The target was a DUF6174 domain-containing protein from Cystobacterineae.

Target sequence: MTRSGWSRRAVIRVLTGALIVGAVGCTDGEREQVDSERRAWETVRPSRYRFDYTATGFAPGGGPWRIEVNEQQVVSVTYVGQGAVPTPGFTEATAPTVDVLFERVARALDASSVEVTVRHDPQWHHPVEAHFDRGMEGDGFKAEGLTPVD

Starting nanobody, numbered sequentially along the chain: QVQLVESGGGSVQAGGSLRLSCAASGSISSIYVIGWFRQAPGKEREGVAALIPSVGYTYYADSVKGRFTVSLDNAKNTVYLQMNSLKPEDTALYYCAARLKGDDYDDGGFSYPYWGQGTQVTVSA

Predicted structure:
């Protein structure tokens, strides 16, 4: 009903007998968990915070990159890894906020061709690590060390 | 928008070589990832190789590592798949496909929205 990707799998619904095959919405618990974690993040989200971001797998940018966010805008991006700065790297225009990371995970979960693994911080609830498996190649991120900034 | 056109398919004996081309309309600089896929009759489509043009990162499926090489010619807006030591199992319709910059990180779309028409590769025993 809600989601196209989900509803395609909602094989569920329309079968024999009683209503389909039970409460198939329960089989999409990963998306429900991400939505719940996002709501929790929104209740605790600092207006200004910083975290270390690393692009992993088949993706440019590397890391860690220290990203500072103020009022949902990136205001600083600094490479804090070892060795030479990756090229291309991340800039204030291209670096993600935590809210962007939630959106990225949610969209990947909605895509039928992508398998998602995600882990959330127990205190802040943001995605601290995610992997996106597209069958051929995979990529992901780490978002570590989140702290409010005064 | 991008259009992709494959060429270079054909028939070859086992052990032979072919080079497939994927010409992209517009600038290759707008492409974030370009990939090669193949589909044999009666089988599911599978990924073969991929390239991130901006950094030259490549990926190869295990079945083709060491035999296939993906490369890029920026001046011609063309990506190549060099296929060496071909086996009958490599017989398939080969497609190139692309994701554009801006599609990868912000939209969560990790599939390939742009596809060529395919070019046939046939490897005789």
């Amino acid at each position: 009903m809600t989601r196209s990707g989900w509803s395609r799998r909602a094989v569920i619904r329309v079968l024999t007998g009683a209503l389909i095959v039970g409460a198939v919405g329960c089989t999409d618990g990963e998306r429900e968990q991400v939505d719940s974690e996002r709501r929790a993040w929104e209740t605790v989200r600092p207006s200004r915070y910083r975290f270390d971001y690393t692009a992993t797998g088949f993706a440019p940018g590397g890391g860690p990159w220290r990203i500072e966010v103020n009022e949902q805008q990136v205001v600083s991006v600094t490479y804090v890894g070892q060795g030479a700065v990756p090229t291309p790297g991340f800039t204030e225009a291209t670096a993600p906020t935590v809210d962007v990371l939630f959106e990225r995970v949610a969209r990947a979960l909605d895509a039928s061709s992508v398998e998602v693994t995600v882990r959330h911080d127990p205190q802040w609830h943001h995605p601290v690590e995610a992997h996106f498996d597209r069958g051929m190649e995979g990529d992901g991120f780490k978002a570590e060390g989140l702290t409010p900034v005064d | 928008q991008v259009q992709l056109v494959e060429s270079g398919g054909g028939s070859v004996q086992a052990g032979g070589s072919l080079r497939l081309s994927c010409a992209a309309s517009g600038s290759i600089s707008s492409i974030y990832v370009i990939g090669w896929f193949r589909q044999a009759p009666g089988k599911e489509r599978e990924g073969v190789a991929a390239l991130i043009p901006s950094v030259g990162y490549t990926y190869y499926a295990d079945s083709v590592k060491g035999r296939f090489t993906v490369s890029l010619d920026n001046a011609k807006n063309t990506v190549y798949l060099q296929m060496n030591s071909l086996k009958p199992e490599d017989t398939a319709l080969y497609y190139c496909a692309a994701r554009l910059k801006g599609d990868d990180y912000d939209d969560g779309g990790f599939s390939y929205p742009y596809w060529g028409q395919g070019t046939q590769v046939t490897v005789s025993a």

All structures and binding outcomes described here were predicted computationally, not measured.

Y112S left the nanobody a far weaker predicted binder than the parent sequence, meaning the best design so far. In CDR3, Y112 had rested against target M136 and hydrogen-bonded to target E137, whereas the mutant could not be placed reliably on the target. Serine keeps a hydroxyl, but it probably lacked both the reach to deliver it to E137 and a ring to cover M136.

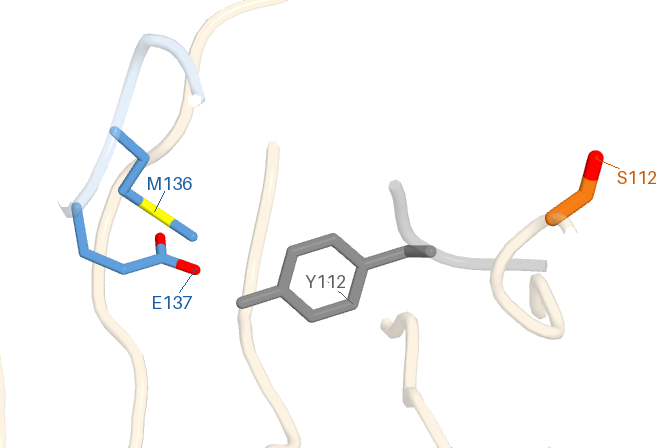
Y112S is overlaid on the parent's pose near target M136 and E137, with the old side chain in gray, the new one in orange and target residues in blue. Only one of the repeated predictions is pictured each time, with dashes for its possible hydrogen bonds; the description keeps to bonds found in a majority of the models.

Engineered into the parent sequence, Y57V greatly loosened predicted binding. The tyrosine, in CDR2, had lain against target A59, and with valine no dependable binding arrangement emerged. A short, branched side chain may have been unable to span that gap, although such a modest contact hardly explained so large a loss.

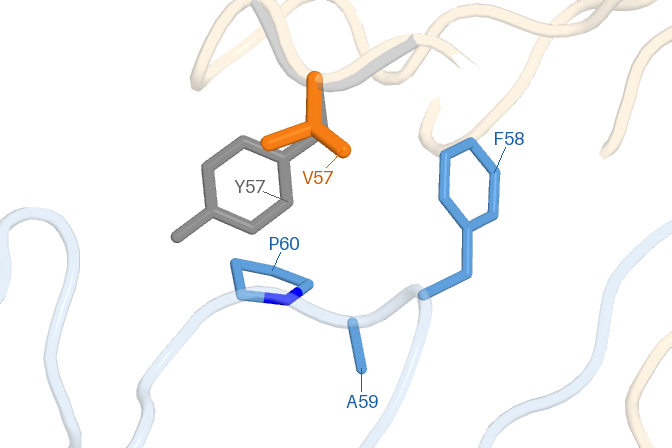
Y57V is placed on the parent's pose beside target F58, A59 and P60.

With V33W, the nanobody likely ranked far below the parent sequence as a binder. V33 in CDR1 had made a nonpolar contact with target F58, while the mutant's position on the target was uncertain. Tryptophan is also largely nonpolar, but its bulky double ring probably intruded on the space F58 needed.

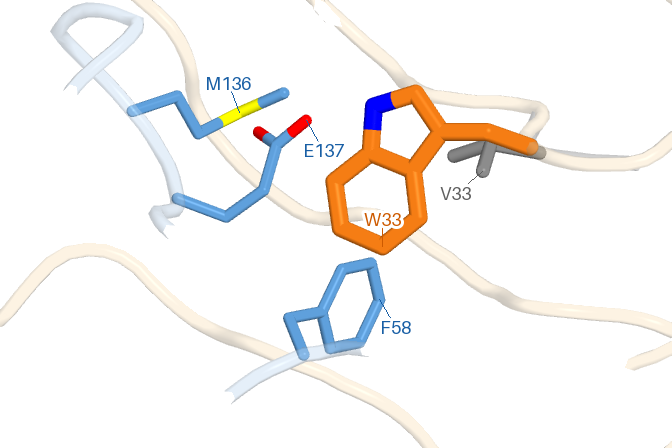
V33W is superimposed on the parent's pose with target F58, M136 and E137.

With D106N introduced, the computed affinity for the target fell sharply. D106 in CDR3 had no persistent contact with the target, yet the mutant yielded no trustworthy complex, so direct contacts did not explain the result. Asparagine has nearly the shape of aspartate without the charge, which may have mattered for the loop's conformation or for attraction to nearby target arginines.

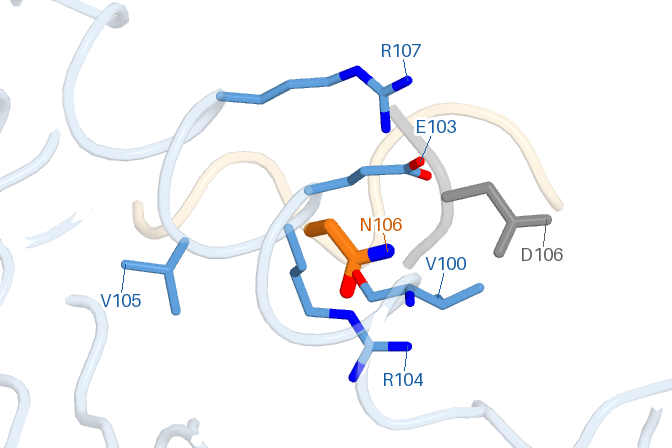
D106N is set on the parent's pose near target V100, E103, R104, V105 and R107.

V33L made the nanobody a much weaker binder in the predictions. Valine's contact with target F58 again gave way to an unresolved binding mode. Leucine is only one carbon larger, though it branches differently. Together with the tryptophan mutant, this suggested a close fit around F58 with little room for a longer side chain.

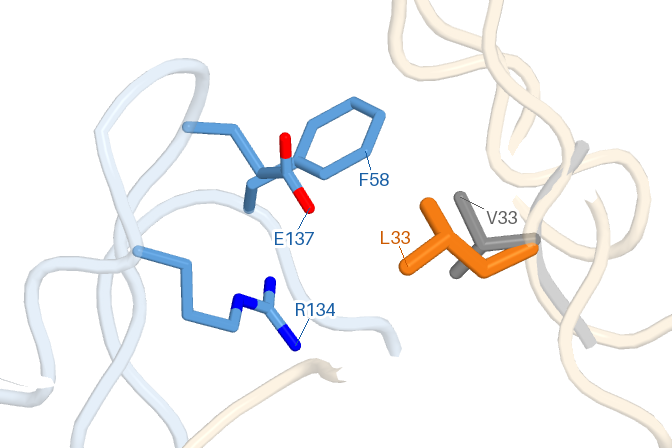
V33L is overlaid on the parent's pose beside target F58, R134 and E137.

Built into the parent sequence, Y32N tightened modelled binding. Y32 in CDR1 had leaned on target P60, whereas asparagine made no lasting contact with the target. Losing a contact did not explain the gain, though a smaller polar residue may have let the neighboring loops settle more comfortably. The mutant became the new parent sequence.

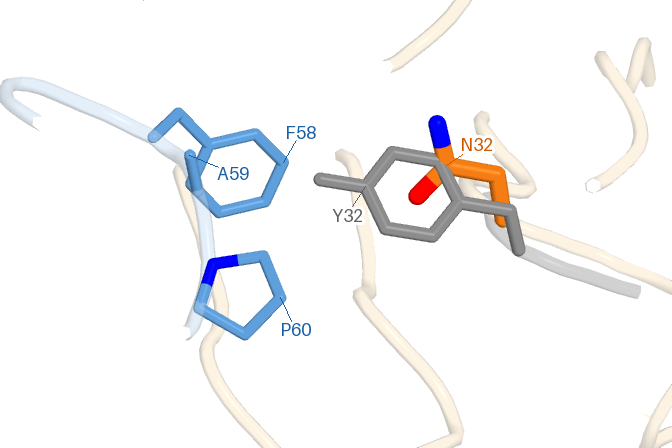
Y32N is shown with target F58, A59 and P60.

With D104E, the nanobody was expected to rank far above the parent sequence as a binder. The CDR3 aspartate had only grazed target R107, while the glutamate formed a hydrogen bond through its backbone to target R134. Binder S54 also gained contact with target P88, and binder Y105 with target R104 and F132. Since the charge was unchanged and the new bond involved the backbone, the extra methylene probably helped by letting the loop seat differently. D104E was carried forward with Y32N.

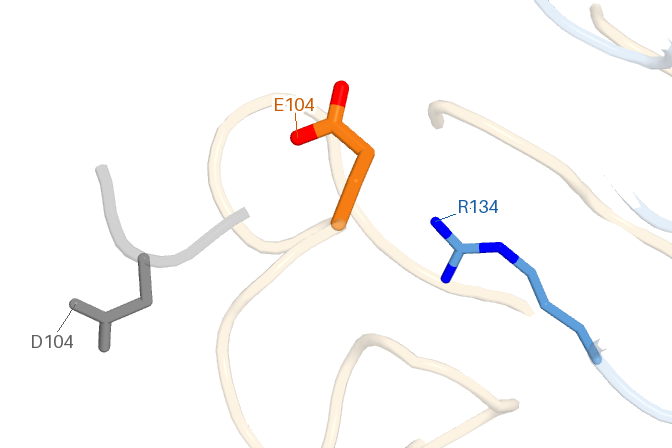
D104E is shown near target R134, with the previous binder superimposed on the new pose.

Once Y112F was introduced, predicted affinity dropped steeply. The tyrosine had covered target M136 and hydrogen-bonded to target E137, but the phenylalanine mutant had no well-defined placement. This substitution removed only the hydroxyl, pointing to the bond with E137 as important. Read alongside Y112S, it implied that the position needed a hydroxyl held at the far end of a ring.

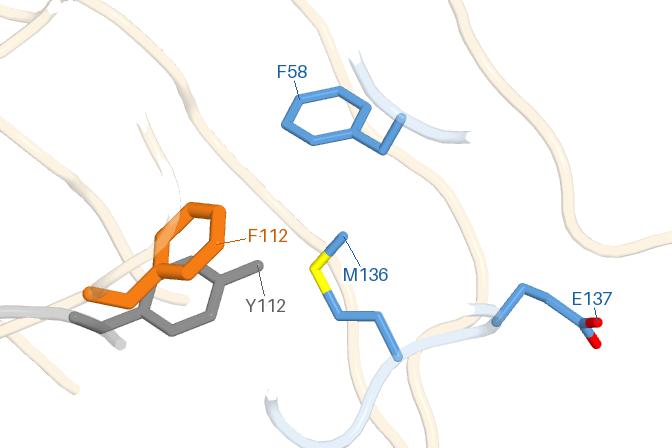
Y112F is shown beside target F58, M136 and E137.

I52Y left a far poorer predicted binder. I52 in CDR2 had nestled against target F58, A59 and P60, and no credible complex was found with tyrosine in its place. A compact aliphatic side chain appeared to suit this nonpolar stretch of target loop, where a long, rigid ring with a polar tip was probably hard to accommodate.

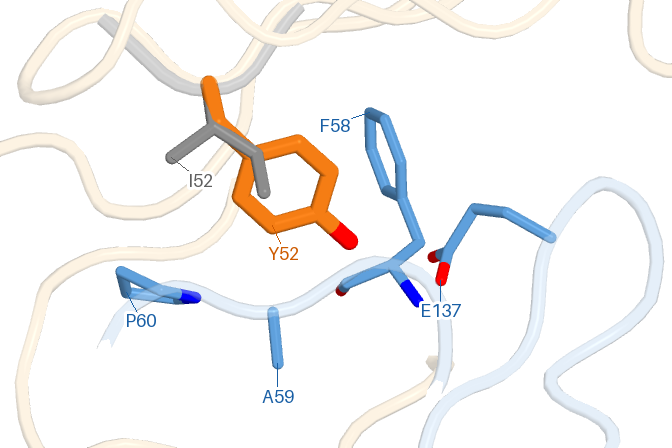
I52Y is placed on the parent's pose among target F58, A59, P60 and E137.

Engineered into the parent sequence, Y59E severely loosened computed binding. Y59 in CDR2 had bridged two target loops, touching F58, M136 and E137 and hydrogen-bonding to the backbone of M136. The mutant did not settle into a reliable pose. Glutamate offered neither the ring nor the hydroxyl donor, and its negative charge may also have been repelled by target E137.

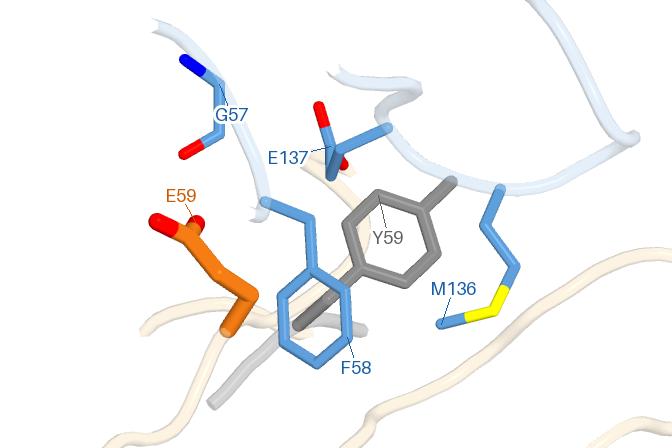
Y59E is shown with target G57, F58, M136 and E137.

With F110M, the nanobody likely ranked below the parent sequence as a binder. F110 in CDR3 had sat among target R107, A108, A111, V114 and F132, with its backbone hydrogen-bonded to target R134. Methionine merely brushed target S113, and the pose moved. Binder G109 traded its backbone bond to target R134 for one to S113, while binder R99 lost its packing on R134 and binder Y105 left target F132. A flexible chain apparently could not anchor the loop as the flat ring had.

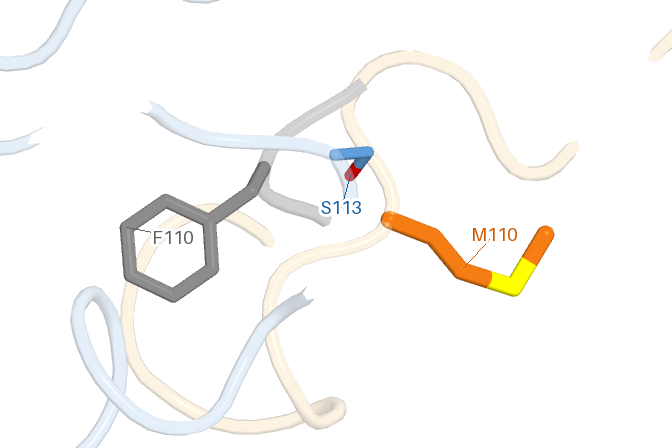
F110M is shown near target S113, with the parent binder laid onto the new pose.

With V55T introduced, modelled affinity fell a long way. V55 in CDR2 had touched target P60, while the mutant's binding geometry remained undetermined. Threonine is almost the same shape, with a hydroxyl replacing a methyl group. The likely problem was therefore polarity, since a proline ring offers a hydroxyl nothing to compensate for the water it gives up.

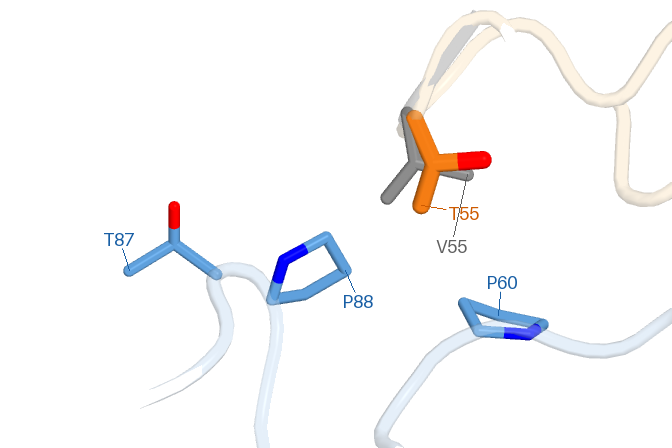
V55T is overlaid on the parent's pose near target P60, T87 and P88.

Y105A left the nanobody a much weaker predicted binder. The CDR3 tyrosine had lain against target R104 and F132, whereas alanine kept no stable contact. Binder Y57 picked up target A59, but binder S54 left target P88, binder E104 lost its backbone bond to target R134, and binder D106 lost a salt bridge it had by then formed with target R107. The ring, well suited to both arginine and aromatic partners, seemed to hold this part of the loop in position.

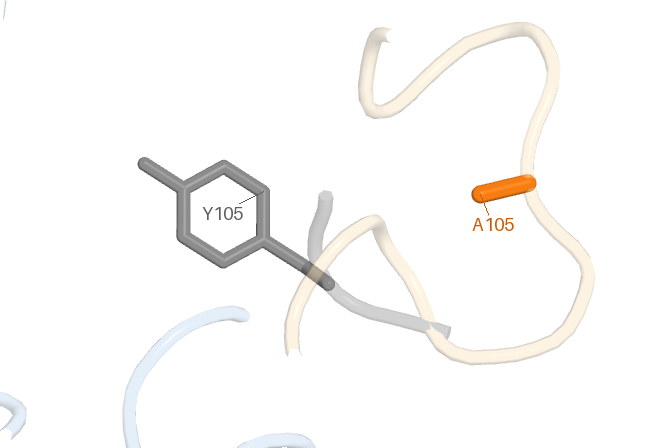
Y105A is shown with the parent binder laid onto the new pose, with no target residue close enough to be drawn.

Placed in the parent sequence, S111T loosened predicted binding. S111 in CDR3 had made only glancing contact with target S113 and R134. Threonine pressed against R134 and hydrogen-bonded to both the side chain and backbone of S113, and binder Y57 gained contact with target A59. However, binder G109 lost its backbone bond to R134. The added methyl may have nudged the loop out of its preferred position, at a cost the new bonds did not repay.

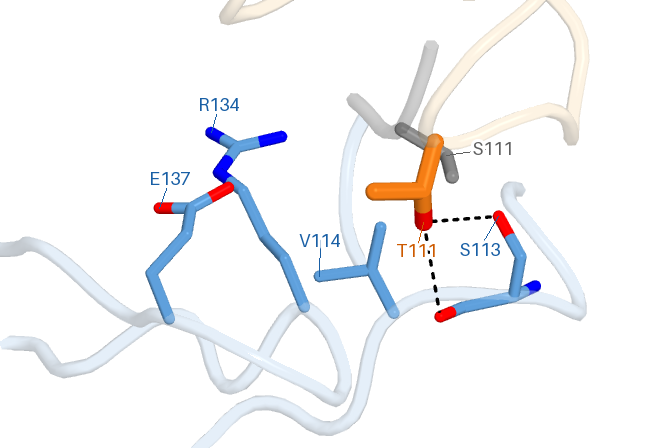
S111T is shown with target S113, V114, R134 and E137.

With F110V, the nanobody was expected to fall below the parent sequence as a binder. Phenylalanine's extensive packing and its backbone bond to target R134 were replaced by a backbone bond to target S113, which binder G109 and S111 also engaged. Binder R99 lost its packing on R134, G109 its bond to R134, and binder D106 its salt bridge with target R107. As with methionine, nonpolar character alone seemed insufficient, and CDR3 turned toward S113 without the ring.

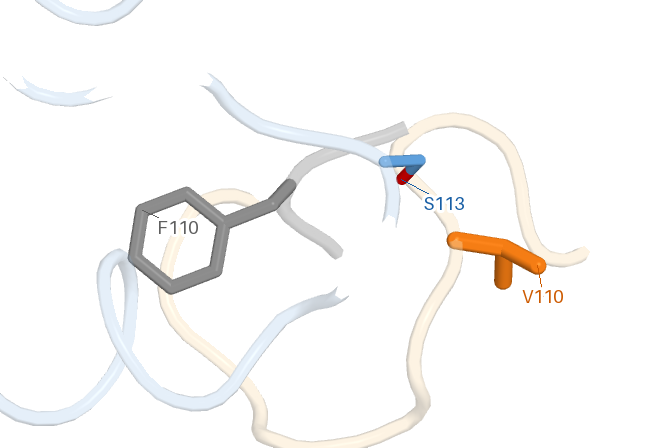
F110V is shown beside target S113, with the parent binder superimposed on the new pose.

With I52P introduced, computed affinity declined sharply. Isoleucine's contacts with target F58, A59 and P60 gave way to a complex that could not be modelled with confidence. Proline has less reach and constrains the backbone, so it may have distorted CDR2. Alongside I52Y, this suggested that the shape of isoleucine mattered here.

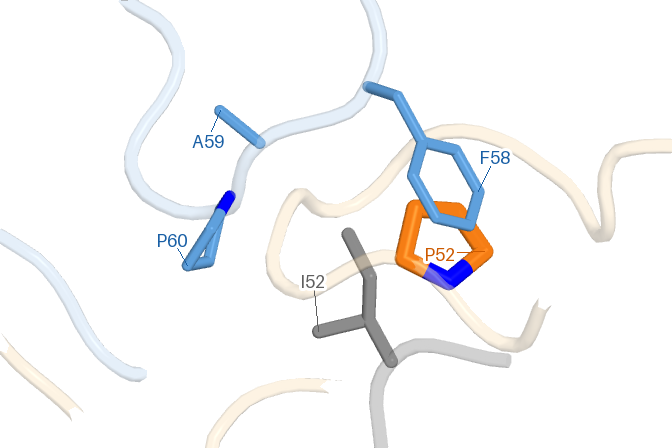
I52P is set on the parent's pose beside target F58, A59 and P60.

Y59R made the nanobody a far weaker binder in the predictions. Arginine retained the contact with target F58 but lost tyrosine's contacts with target M136 and E137, including the hydrogen bond. The pose shifted, binder F37 and A50 came away from M136, and binder G109 lost its bond to target R134. A positive charge might have seemed a match for E137, but no salt bridge formed. With both charges faring badly, the position appeared to need tyrosine's ring and hydroxyl.

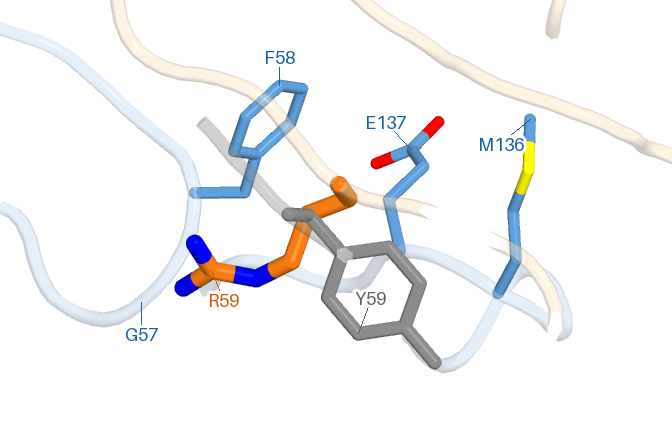
Y59R is shown with target G57, F58, M136 and E137.

The best design overall was Y32N/D104E, which had a confidently modelled interface and was predicted to bind far better than the starting nanobody.

Its sequence was: QVQLVESGGGSVQAGGSLRLSCAASGSISSINVIGWFRQAPGKEREGVAALIPSVGYTYYADSVKGRFTVSLDNAKNTVYLQMNSLKPEDTALYYCAARLKGDEYDDGGFSYPYWGQGTQVTVSA

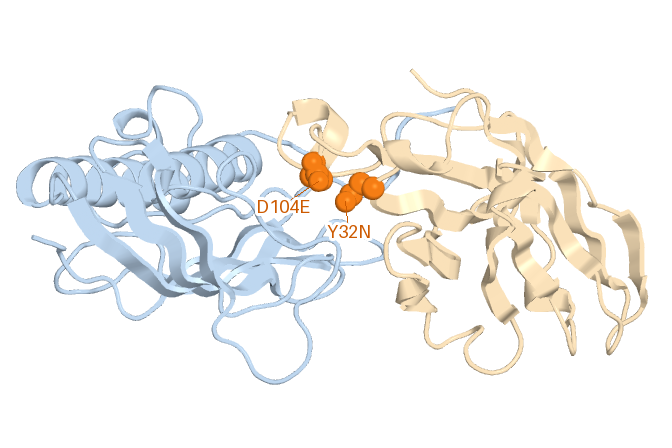
The final complex shows the target in pale blue and the binder in pale orange, with side chains that differ from the start as orange spheres.

Around the target loop from F58 to P60, the predictions favored compact, nonpolar binder side chains: valine at 33, isoleucine at 52 and valine at 55. Target M136 and E137 called for tyrosines at binder positions 59 and 112, each supplying a ring and a hydrogen bond. Framework F37 and CDR2 A50 also met M136, and binder R99 formed a salt bridge with E137 despite lying near the like charge of target R134, though these binder positions were not varied.

Against the target helix bearing R104, R107 and A108, and neighboring F132, the predictions favored aromatic anchors at binder Y105 and F110, with an acidic D106 facing R107. They preferred glutamate to aspartate at 104, serine to threonine at 111, asparagine to tyrosine at 32, and tyrosine to valine at 57. In the favored arrangement, the backbones of binder E104, G109 and F110 all hydrogen-bonded to target R134.

The predictions disfavored extra bulk at binder positions 33 and 52, proline at 52, polarity at 55, either charge at 59, and loss of the charge at 106, the hydroxyl at 112 or the rings at 105 and 110. New hydrogen bonds to target S113 accompanied weaker predicted binding whenever they appeared, so the models favored keeping CDR3 seated on R134 over adding contacts beside it.